The target was a DUF3862 domain-containing protein from Methylococcus.

Target sequence: MKQRLRGMTRALLPAALGLILAACENKVTRENYDKLAIGMEYSKVVELLGQPENCQSVVSVKSCVWGKDPKTISVQFMGEKILFYSNTGL

Starting minibinder sequence: SPPLPGESPAEHALRLGRLETLLELVLRPFRILEAERRQRAAGGPDEEAERAFERQSRASRELFKAYLRENGAAALVAEFERRHPEVVANA

Predicted structure:
């Protein structure tokens, strides 16, 4: 009975690693940054930049960061729309 | 802004205080970027960066004002415009 996860774990590990690498694909670029605009929907930003590295919410403002030092994009959302955005290192 | 239907004076004051706090949180990033821009510009202007900052700032302030109006905070919009006459003049 192959209810042990060893075989599935081996097959899943390569797929999981590939998925992680694809999710970390460098979408934090000046080209993509230049496509951002005030009022852009959060879902569109995720399509463009991928999942954010982290987000924090205070009251009705959500602040999210994409990328890691030295290259990051920071976006603040209000009502699920970009209120402000900036970059470092691009 | 006027109280909502059925809102007590205490509830009204609390809602206005929360909206004022939100305004300050939204304005903080602009103050930080403006300070950084002034430091860089002391050595000379980057005209494209300056124009991009002004476009973004104008659009962001209009979105923030629209949000406040939709949430019954017209008094905060009026106060915001009073504190930031450049937003009104540059519309």
């Amino acid at each position: 009975m192959k209810q042990r996860l060893r075989g599935m774990t081996r097959a899943l590990l390569p797929a999981a690693l590939g998925l992680i690498l694809a999710a970390c694909e460098n979408k934090v670029t000046r080209e993509n940054y230049d496509k951002l605009a005030i009022g852009m929907e959060y879902s569109k930003v995720v399509e463009l930049l991928g999942q954010p590295e982290n987000c924090q919410s205070v009251v009705s403002v959500k602040s999210c960061v994409w990328g890691k030092d030295p290259k990051t994009i920071s976006v603040q959302f209000m009502g699920e729309k970009i209120l402000f955005y900036s970059n470092t290192g691009l | 802004s006027p109280p909502l239907p059925g809102e007590s004076p205490a509830e009204h004051a609390l809602r206005l205080g929360r909206l004022e706090t939100l305004l300050e949180l939204v304005l903080r990033p602009f103050r930080i970027l403006e300070a950084e821009r002034r430091q860089r510009a002391a050595g000379g202007p980057d005209e494209e960066a300056e124009r991009a900052f002004e476009r973004q700032s104008r659009a962001s302030r209009e979105l923030f004002k629209a949000y406040l109006r939709e949430n019954g905070a017209a008094a905060l919009v009026a106060e915001f415009e009073r504190r930031h006459p450049e937003v009104v003049a540059n519309a």

All structures and binding outcomes here were predicted by computation, not measured.

## Mutant 1: V26G, Q56F, S60M

The model said that V26G in binder helix 1, with Q56F and S60M in helix 2, weakened the interface. Neither the starting design nor the mutant could be placed reliably on the target, so contacts offered no explanation. The starting design remained the incumbent, meaning the best design so far and the parent of the next mutant.

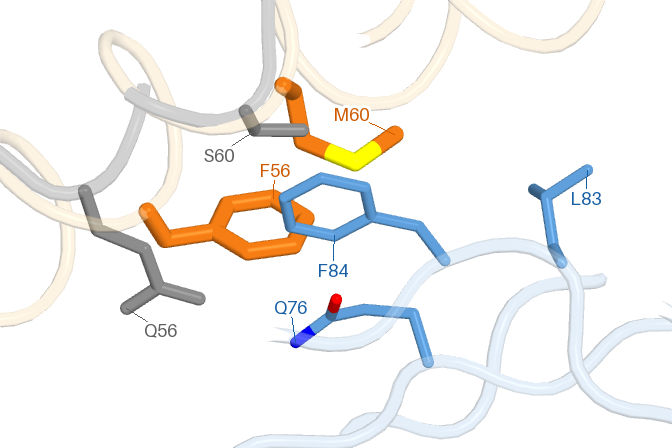
Q56F and S60M near target Gln76, Leu83 and Phe84, with the parent overlaid on the mutant's pose (old side chains gray, new ones orange, target residues blue). These views use one predicted model apiece and draw its polar contacts as dashes; the description keeps to bonds found in a majority of the models.

## Mutant 2: L22Q, R40L

With L22Q and R40L installed, the design was predicted to be a superior binder. It now settled into a defined position, although neither new helix 1 residue made consistent contact with the target. The benefit may have been indirect and could not be assigned to either change. Both were carried forward.

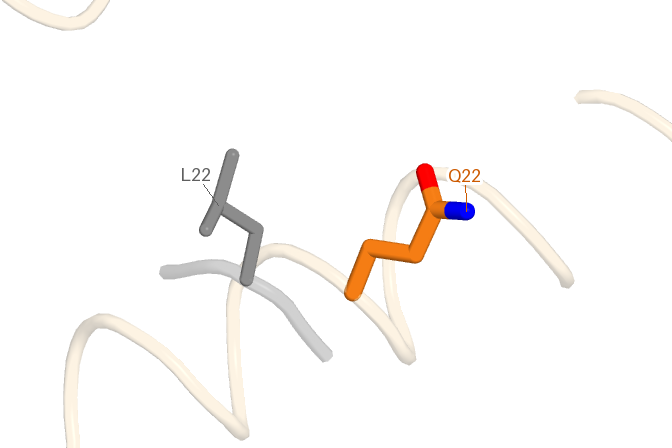
L22Q, with the parent overlaid on the mutant's pose and no target residue near enough to draw.

## Mutant 3: F30M, Q56K, Y67F

Once F30M, Q56K and Y67F were introduced, the modelled interaction weakened sharply. In the incumbent, Phe30 on helix 1 rested against target Leu83 and Phe84. On helix 2, Gln56 lay against target Ile38 and Tyr85 and hydrogen-bonded to the latter's backbone, while Tyr67 met target Met78. The mutant disturbed all three sites and had no reliable placement, so the loss could not be traced to one change. None was kept.

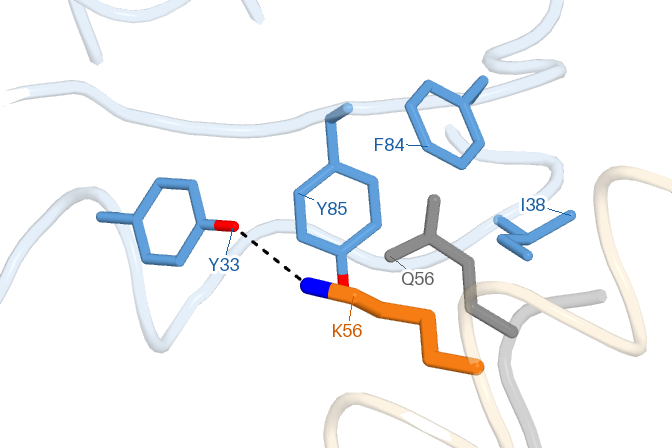
Q56K beside target Tyr33, Ile38, Phe84 and Tyr85.

## Mutant 4: L63F

Predicted affinity after L63F stood above that of the incumbent. Leu63, on binder helix 2, had sat against target Ile38, Lys81 and Leu83. Phenylalanine kept those partners and also reached target Gly39, suggesting that its broad ring covered this largely nonpolar patch more fully. The mutant became the incumbent.

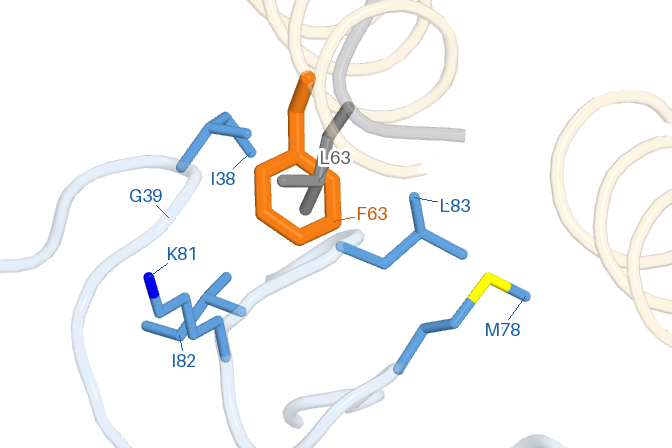
L63F among target Ile38, Gly39, Met78, Lys81, Ile82 and Leu83.

## Mutant 5: R38K, A59S

In a word, the prediction for R38K with A59S was better. Binder position 38, on helix 1, had no regular target partner before or after, and Ser59 on helix 2 touched target Ile38 as alanine had. Elsewhere, binder Phe53 gained contact with target Phe84, while binder Arg37 left target Ser86. These shifts did not clearly explain the gain. Both changes were kept.

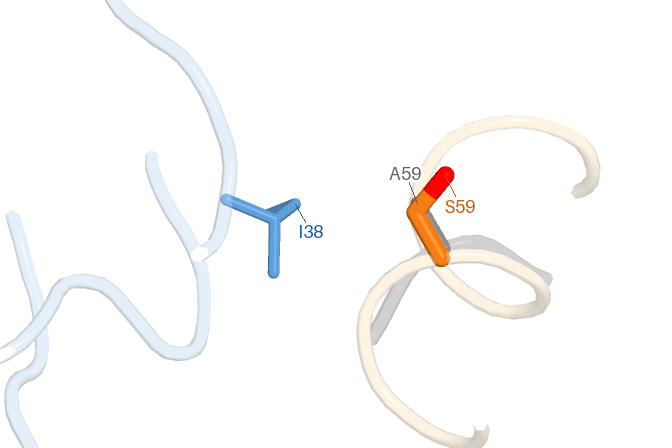
A59S beside target Ile38.

## Mutant 6: R28L

According to the model, R28L weakened the interface. Arg28 on binder helix 1 had made no lasting target contact, and leucine only grazed target Val58. Meanwhile binder Pro29, Phe30 and Leu33 lost their contacts with target Val59, Phe84 and Gln76, respectively. A marginal new contact apparently came at the cost of how the helix was seated, and the change was dropped.

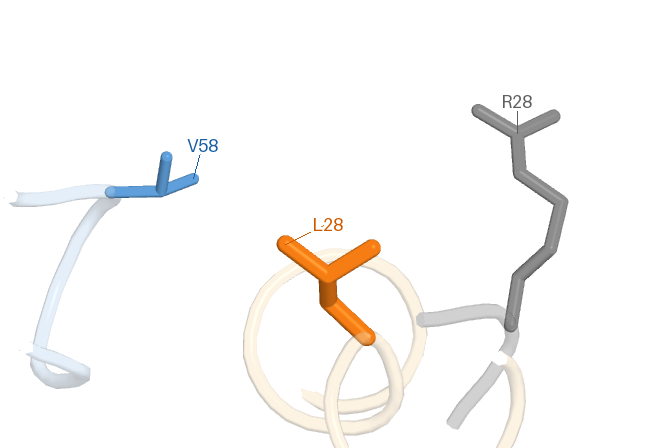
R28L near target Val58, with the parent overlaid on the mutant's pose.

## Mutant 7: E24Y, Y67R

With E24Y and Y67R installed, the design was predicted to be a far inferior binder. Glu24 on binder helix 1 had no steady partner, whereas binder Tyr67 had leaned on target Met78. The mutant could not be placed with confidence. Putting a charge in place of a ring beside methionine was the likelier cause, though this pair could not establish it. The incumbent stayed.

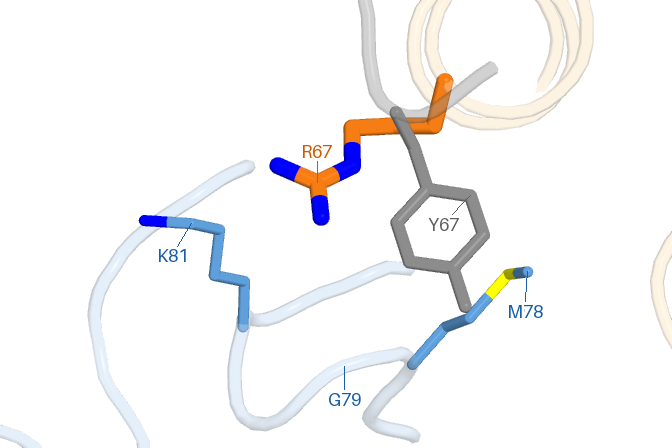
Y67R beside target Met78, Gly79 and Lys81.

## Mutant 8: F30N, E36K, A66E

Once F30N, E36K and A66E were introduced, the computed interaction became much weaker. Binder Asn30 did not hold target Leu83 and Phe84 as phenylalanine had, plausibly because a small amide suited them poorly. Binder Lys36 only brushed target Ser86 and Asn87, and position 66 on helix 2 stayed out of contact. The binder shifted, and helix 1 lost further packing against target Val59, Gln76 and Phe84. The changes were discarded.

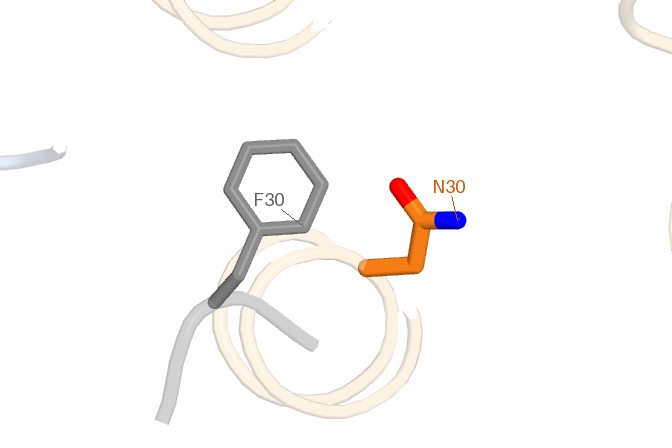
F30N, with the parent overlaid on the mutant's pose and no target residue close enough to show.

## Mutant 9: L25A, S60Y

Expected affinity after L25A and S60Y fell far below that of the incumbent. Binder Leu25 had only skimmed target Val59 and Ser60. The binder's own Ser60, however, had nestled against target Leu83 and Phe84 and hydrogen-bonded to the Leu83 backbone. Tyrosine was probably too bulky for so close an approach. The mutant had no dependable pose and was set aside.

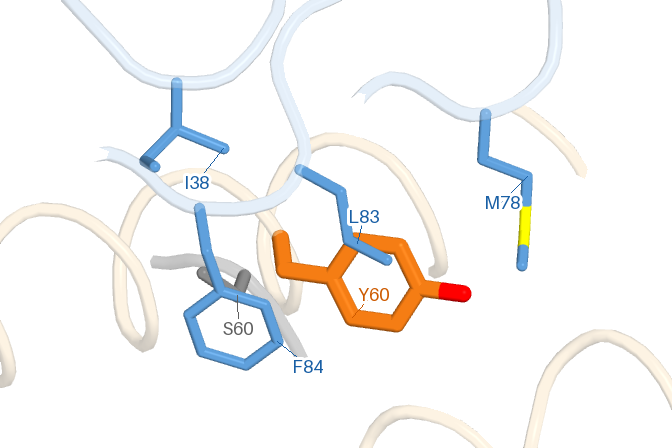
S60Y near target Ile38, Met78, Leu83 and Phe84, with the mutant overlaid on the parent's pose.

## Mutant 10: Y67R

The computed verdict on Y67R alone was, in short, much worse. With binder Tyr67 no longer lying against target Met78, no convincing placement emerged. This change was thus enough for a large loss without E24Y. Methionine packs readily against aromatic rings, and a flexible, charged arginine was presumably a poor substitute. Tyr67 was retained.

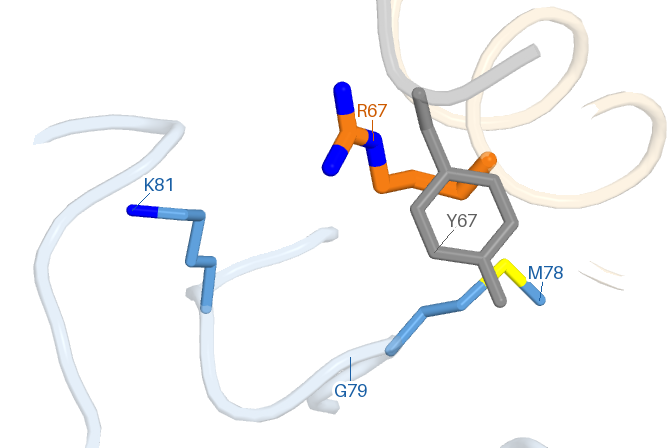
Y67R with target Met78, Gly79 and Lys81.

## Mutant 11: P29I, R37H, S59L

The model said that P29I, R37H and S59L together strengthened the interface. Binder Pro29 had rested on target Val59, whereas isoleucine lightly touched Val61 and Leu83. Binder His37 gave up arginine's contact with target Phe84, and binder Leu59 stayed against target Ile38.

Helix 1 also changed its grip. Thr21 gained packing against target Val59, and Leu25 against Val58 and Val61, while Phe30 left target Leu83 and Phe84 and Leu33 left Gln76. Removing a proline may have regularized the helix, and leucine may have suited nonpolar Ile38, but neither effect was isolated. All three changes were carried forward.

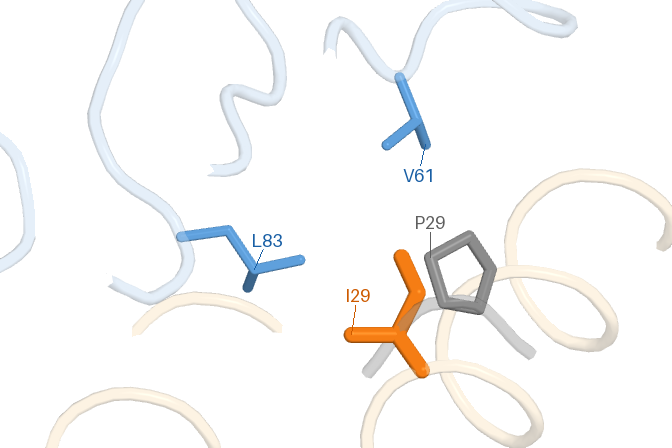
P29I near target Val61 and Leu83, with the parent overlaid on the mutant's pose.

## Mutant 12: E24Y, Y67R

With E24Y and Y67R installed in the new incumbent, the model expected a much poorer binder. Binder Tyr24 found no steady partner, and Arg67 still reached target Met78. Binder Val26 lost its own contact with Met78, although binder Phe30 and Ser60 gained contact with target Phe84. Merely reaching the methionine did not seem to replace aromatic packing. Neither change was kept.

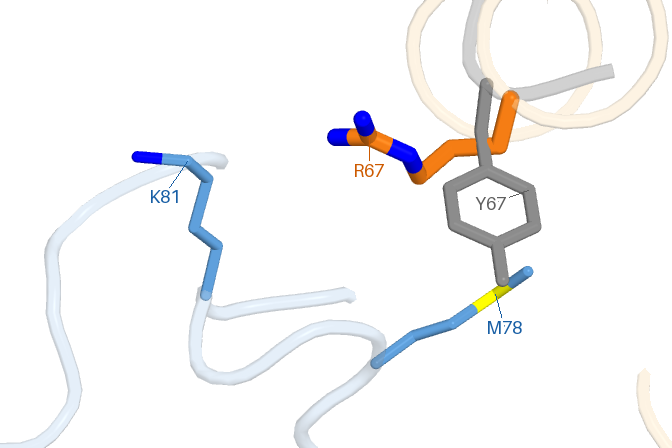
Y67R beside target Met78 and Lys81.

## Mutant 13: Y67R

Once Y67R was introduced by itself, the predicted interaction weakened greatly. The binder lost the ring that had lain against target Met78 and could no longer be positioned reliably. The reworked helix 1 had evidently not made arginine acceptable here, and the incumbent stood.

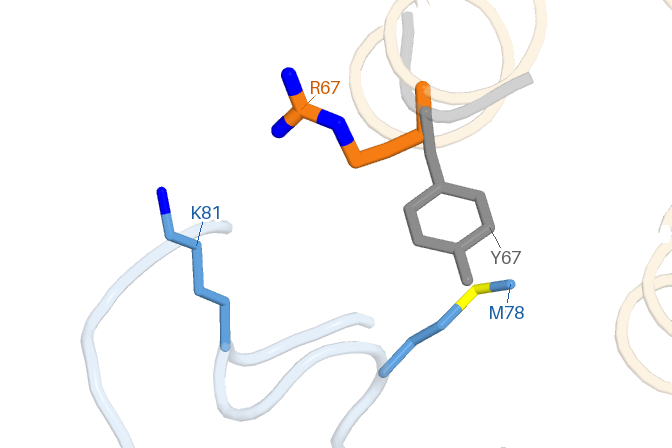
Y67R with target Met78 and Lys81.

## Mutant 14: S60L, Y67F

Modelled affinity after S60L and Y67F stood far below that of the incumbent. The binder adopted a different pose. Its Leu60, lacking the hydroxyl to bond with the target Leu83 backbone, only grazed target Val58, Val61, Gln76 and Phe84. Its Phe67 lay against target Tyr85 instead of Met78. Losing the serine could explain the move, but the missing tyrosine hydroxyl might also have mattered. Both changes were dropped.

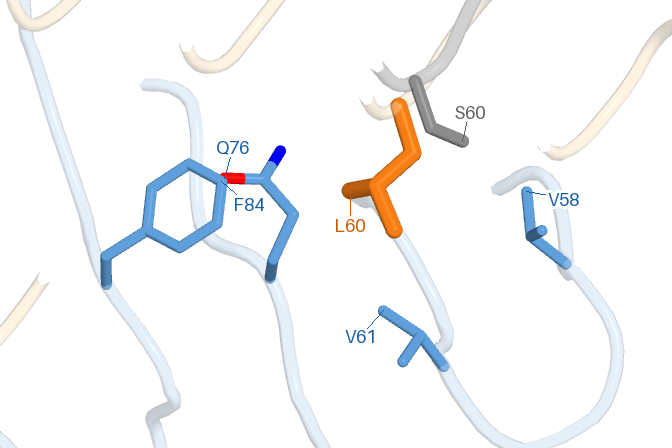
S60L near target Val58, Val61, Gln76 and Phe84, with the parent overlaid on the mutant's pose.

## Mutant 15: E24Y, I29R, Y67R

Summed up briefly, the forecast for E24Y, I29R and Y67R was far worse. Binder Tyr24 stayed clear of the target, and Arg29 lost isoleucine's light touch on target Val61 and Leu83. Binder Arg67 remained against target Met78, but Val26 parted from it. Binder Leu25 also left target Val61, while Phe30 gained Phe84. Y67R could have accounted for the drop alone, leaving the effect of I29R unclear. Nothing was carried forward.

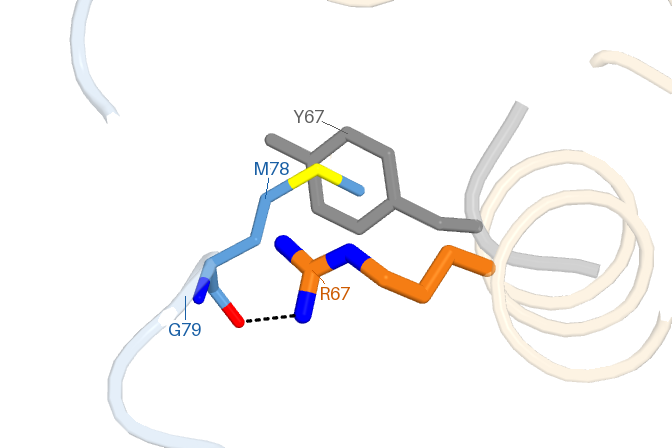
Y67R beside target Met78 and Gly79.

## Mutant 16: S60Y

The model indicated that S60Y alone severely weakened the interface. Binder Ser60 had hydrogen-bonded to the backbone of target Leu83, and with tyrosine there no trustworthy pose remained. Tyrosine also has a hydroxyl, but carries it at the far end of a large ring, which likely kept helix 2 from approaching the target strand. Serine stayed.

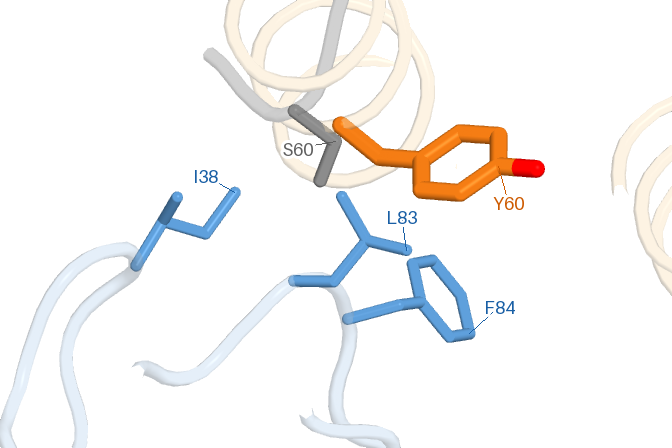
S60Y beside target Ile38, Leu83 and Phe84.

## Mutant 17: E24Y, L33R, G44S

With E24Y, L33R and G44S installed, the design was predicted to be a stronger binder. Neither binder Tyr24 nor Ser44, in a loop, had a regular target partner. Arg33 on helix 1 lay against target Phe84 as leucine had, a pairing that can offer attraction between a cation and an aromatic ring.

Binder Val26, Ile29 and Phe30 also gathered on Phe84, while Phe53 and Gln56 left it and Leu25 left target Val59. Closer enclosure of Phe84 by helix 1 may have helped, though no single change could be credited. The mutant became the incumbent, further suggesting that E24Y had not driven the earlier losses.

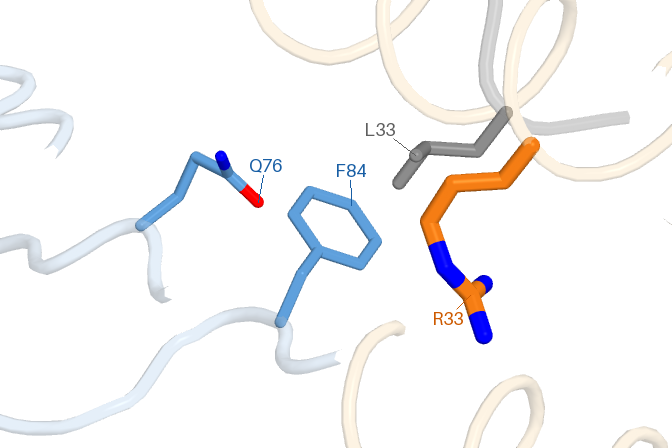
L33R beside target Gln76 and Phe84.

## Mutant 18: F63L, F64G

Once F63L and F64G were introduced into helix 2, the computed interaction weakened drastically. Binder Leu63 kept target Lys81 and Leu83 but lost Ile38 and Gly39. Where binder Phe64 had pressed against target Met78, glycine scarcely reached Met78 and Leu83. Binder Gln22 and Gln56 lost their hydrogen bonds to the backbones of target Val59 and Tyr85, and new contacts with target Ser60 and Gly79 did not compensate. Removing both rings probably hollowed out the interface, and glycine may have loosened the helix. Both changes were rejected.

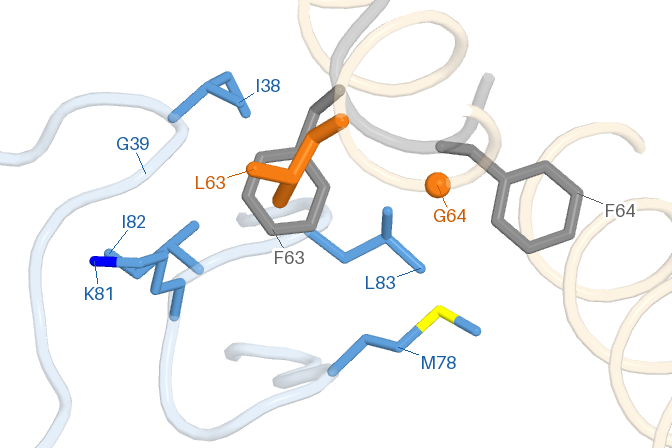
F63L and F64G among target Ile38, Gly39, Met78, Lys81, Ile82 and Leu83.

## Mutant 19: I29R, F30Q

Predicted affinity after I29R and F30Q stood below that of the incumbent. Both binder positions had lain against target Phe84, but Arg29 moved to target Val61 and Gln30 had no consistent partner. Binder Leu25 traded target Val58 and Val61 for Val59, and Val26 lost Met78. Binder Phe53 and Gln56 returned to Phe84, apparently without making up for the nonpolar packing lost from helix 1. Neither change was kept.

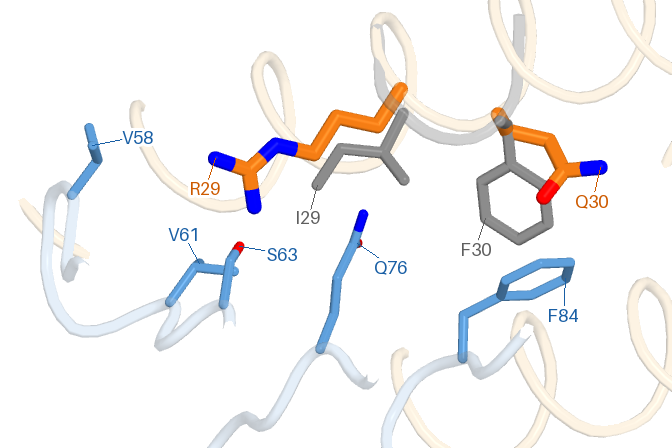
I29R and F30Q near target Val58, Val61, Ser63, Gln76 and Phe84.

## The final design and what the predictions favored

Mutant 17 was the best overall and was predicted to bind far better than the start, with a confidently modelled interface. It carried L22Q, E24Y, P29I, L33R, R37H, R38K, R40L, G44S, A59L (by way of serine) and L63F.

Final sequence: SPPLPGESPAEHALRLGRLETQLYLVLRIFRIREAEHKQLAAGSPDEEAERAFERQSRLSREFFKAYLRENGAAALVAEFERRHPEVVANA

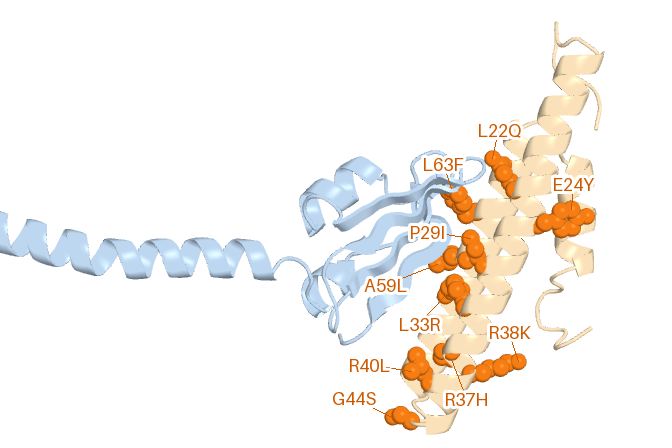
The whole final complex, with the target pale blue, the binder pale orange and side chains that differ from the start as orange spheres.

The predictions favored two helices covering a mostly nonpolar target surface, with a few hydrogen bonds to its backbone. On binder helix 2, they favored aromatic side chains: Phe63 against target Ile38, Gly39, Lys81 and Leu83, and Phe64 and Tyr67 against Met78. Small, polar Ser60 bonded to the target Leu83 backbone, Gln56 bonded to that of Tyr85, and Leu59 covered Ile38. Single changes supported the choices at binder positions 60, 63 and 67, while the others rested on contacts and combined changes.

On helix 1, the favored face was largely hydrophobic. Binder Thr21 and Leu25 covered target Val58, Val59 and Val61, while Val26, Ile29, Phe30 and Arg33 surrounded target Phe84. Binder Gln22, without a partner when first introduced, ended up hydrogen-bonded to the target Val59 backbone.

The predictions argued most clearly against arginine at binder position 67 and tyrosine at 60, and less strongly against leucine at 28. With less certainty, because the changes came in groups, they also favored avoiding other large residues at 60, smaller ones at 63 and 64, polar ones at 29 and 30, and replacement of Gln56.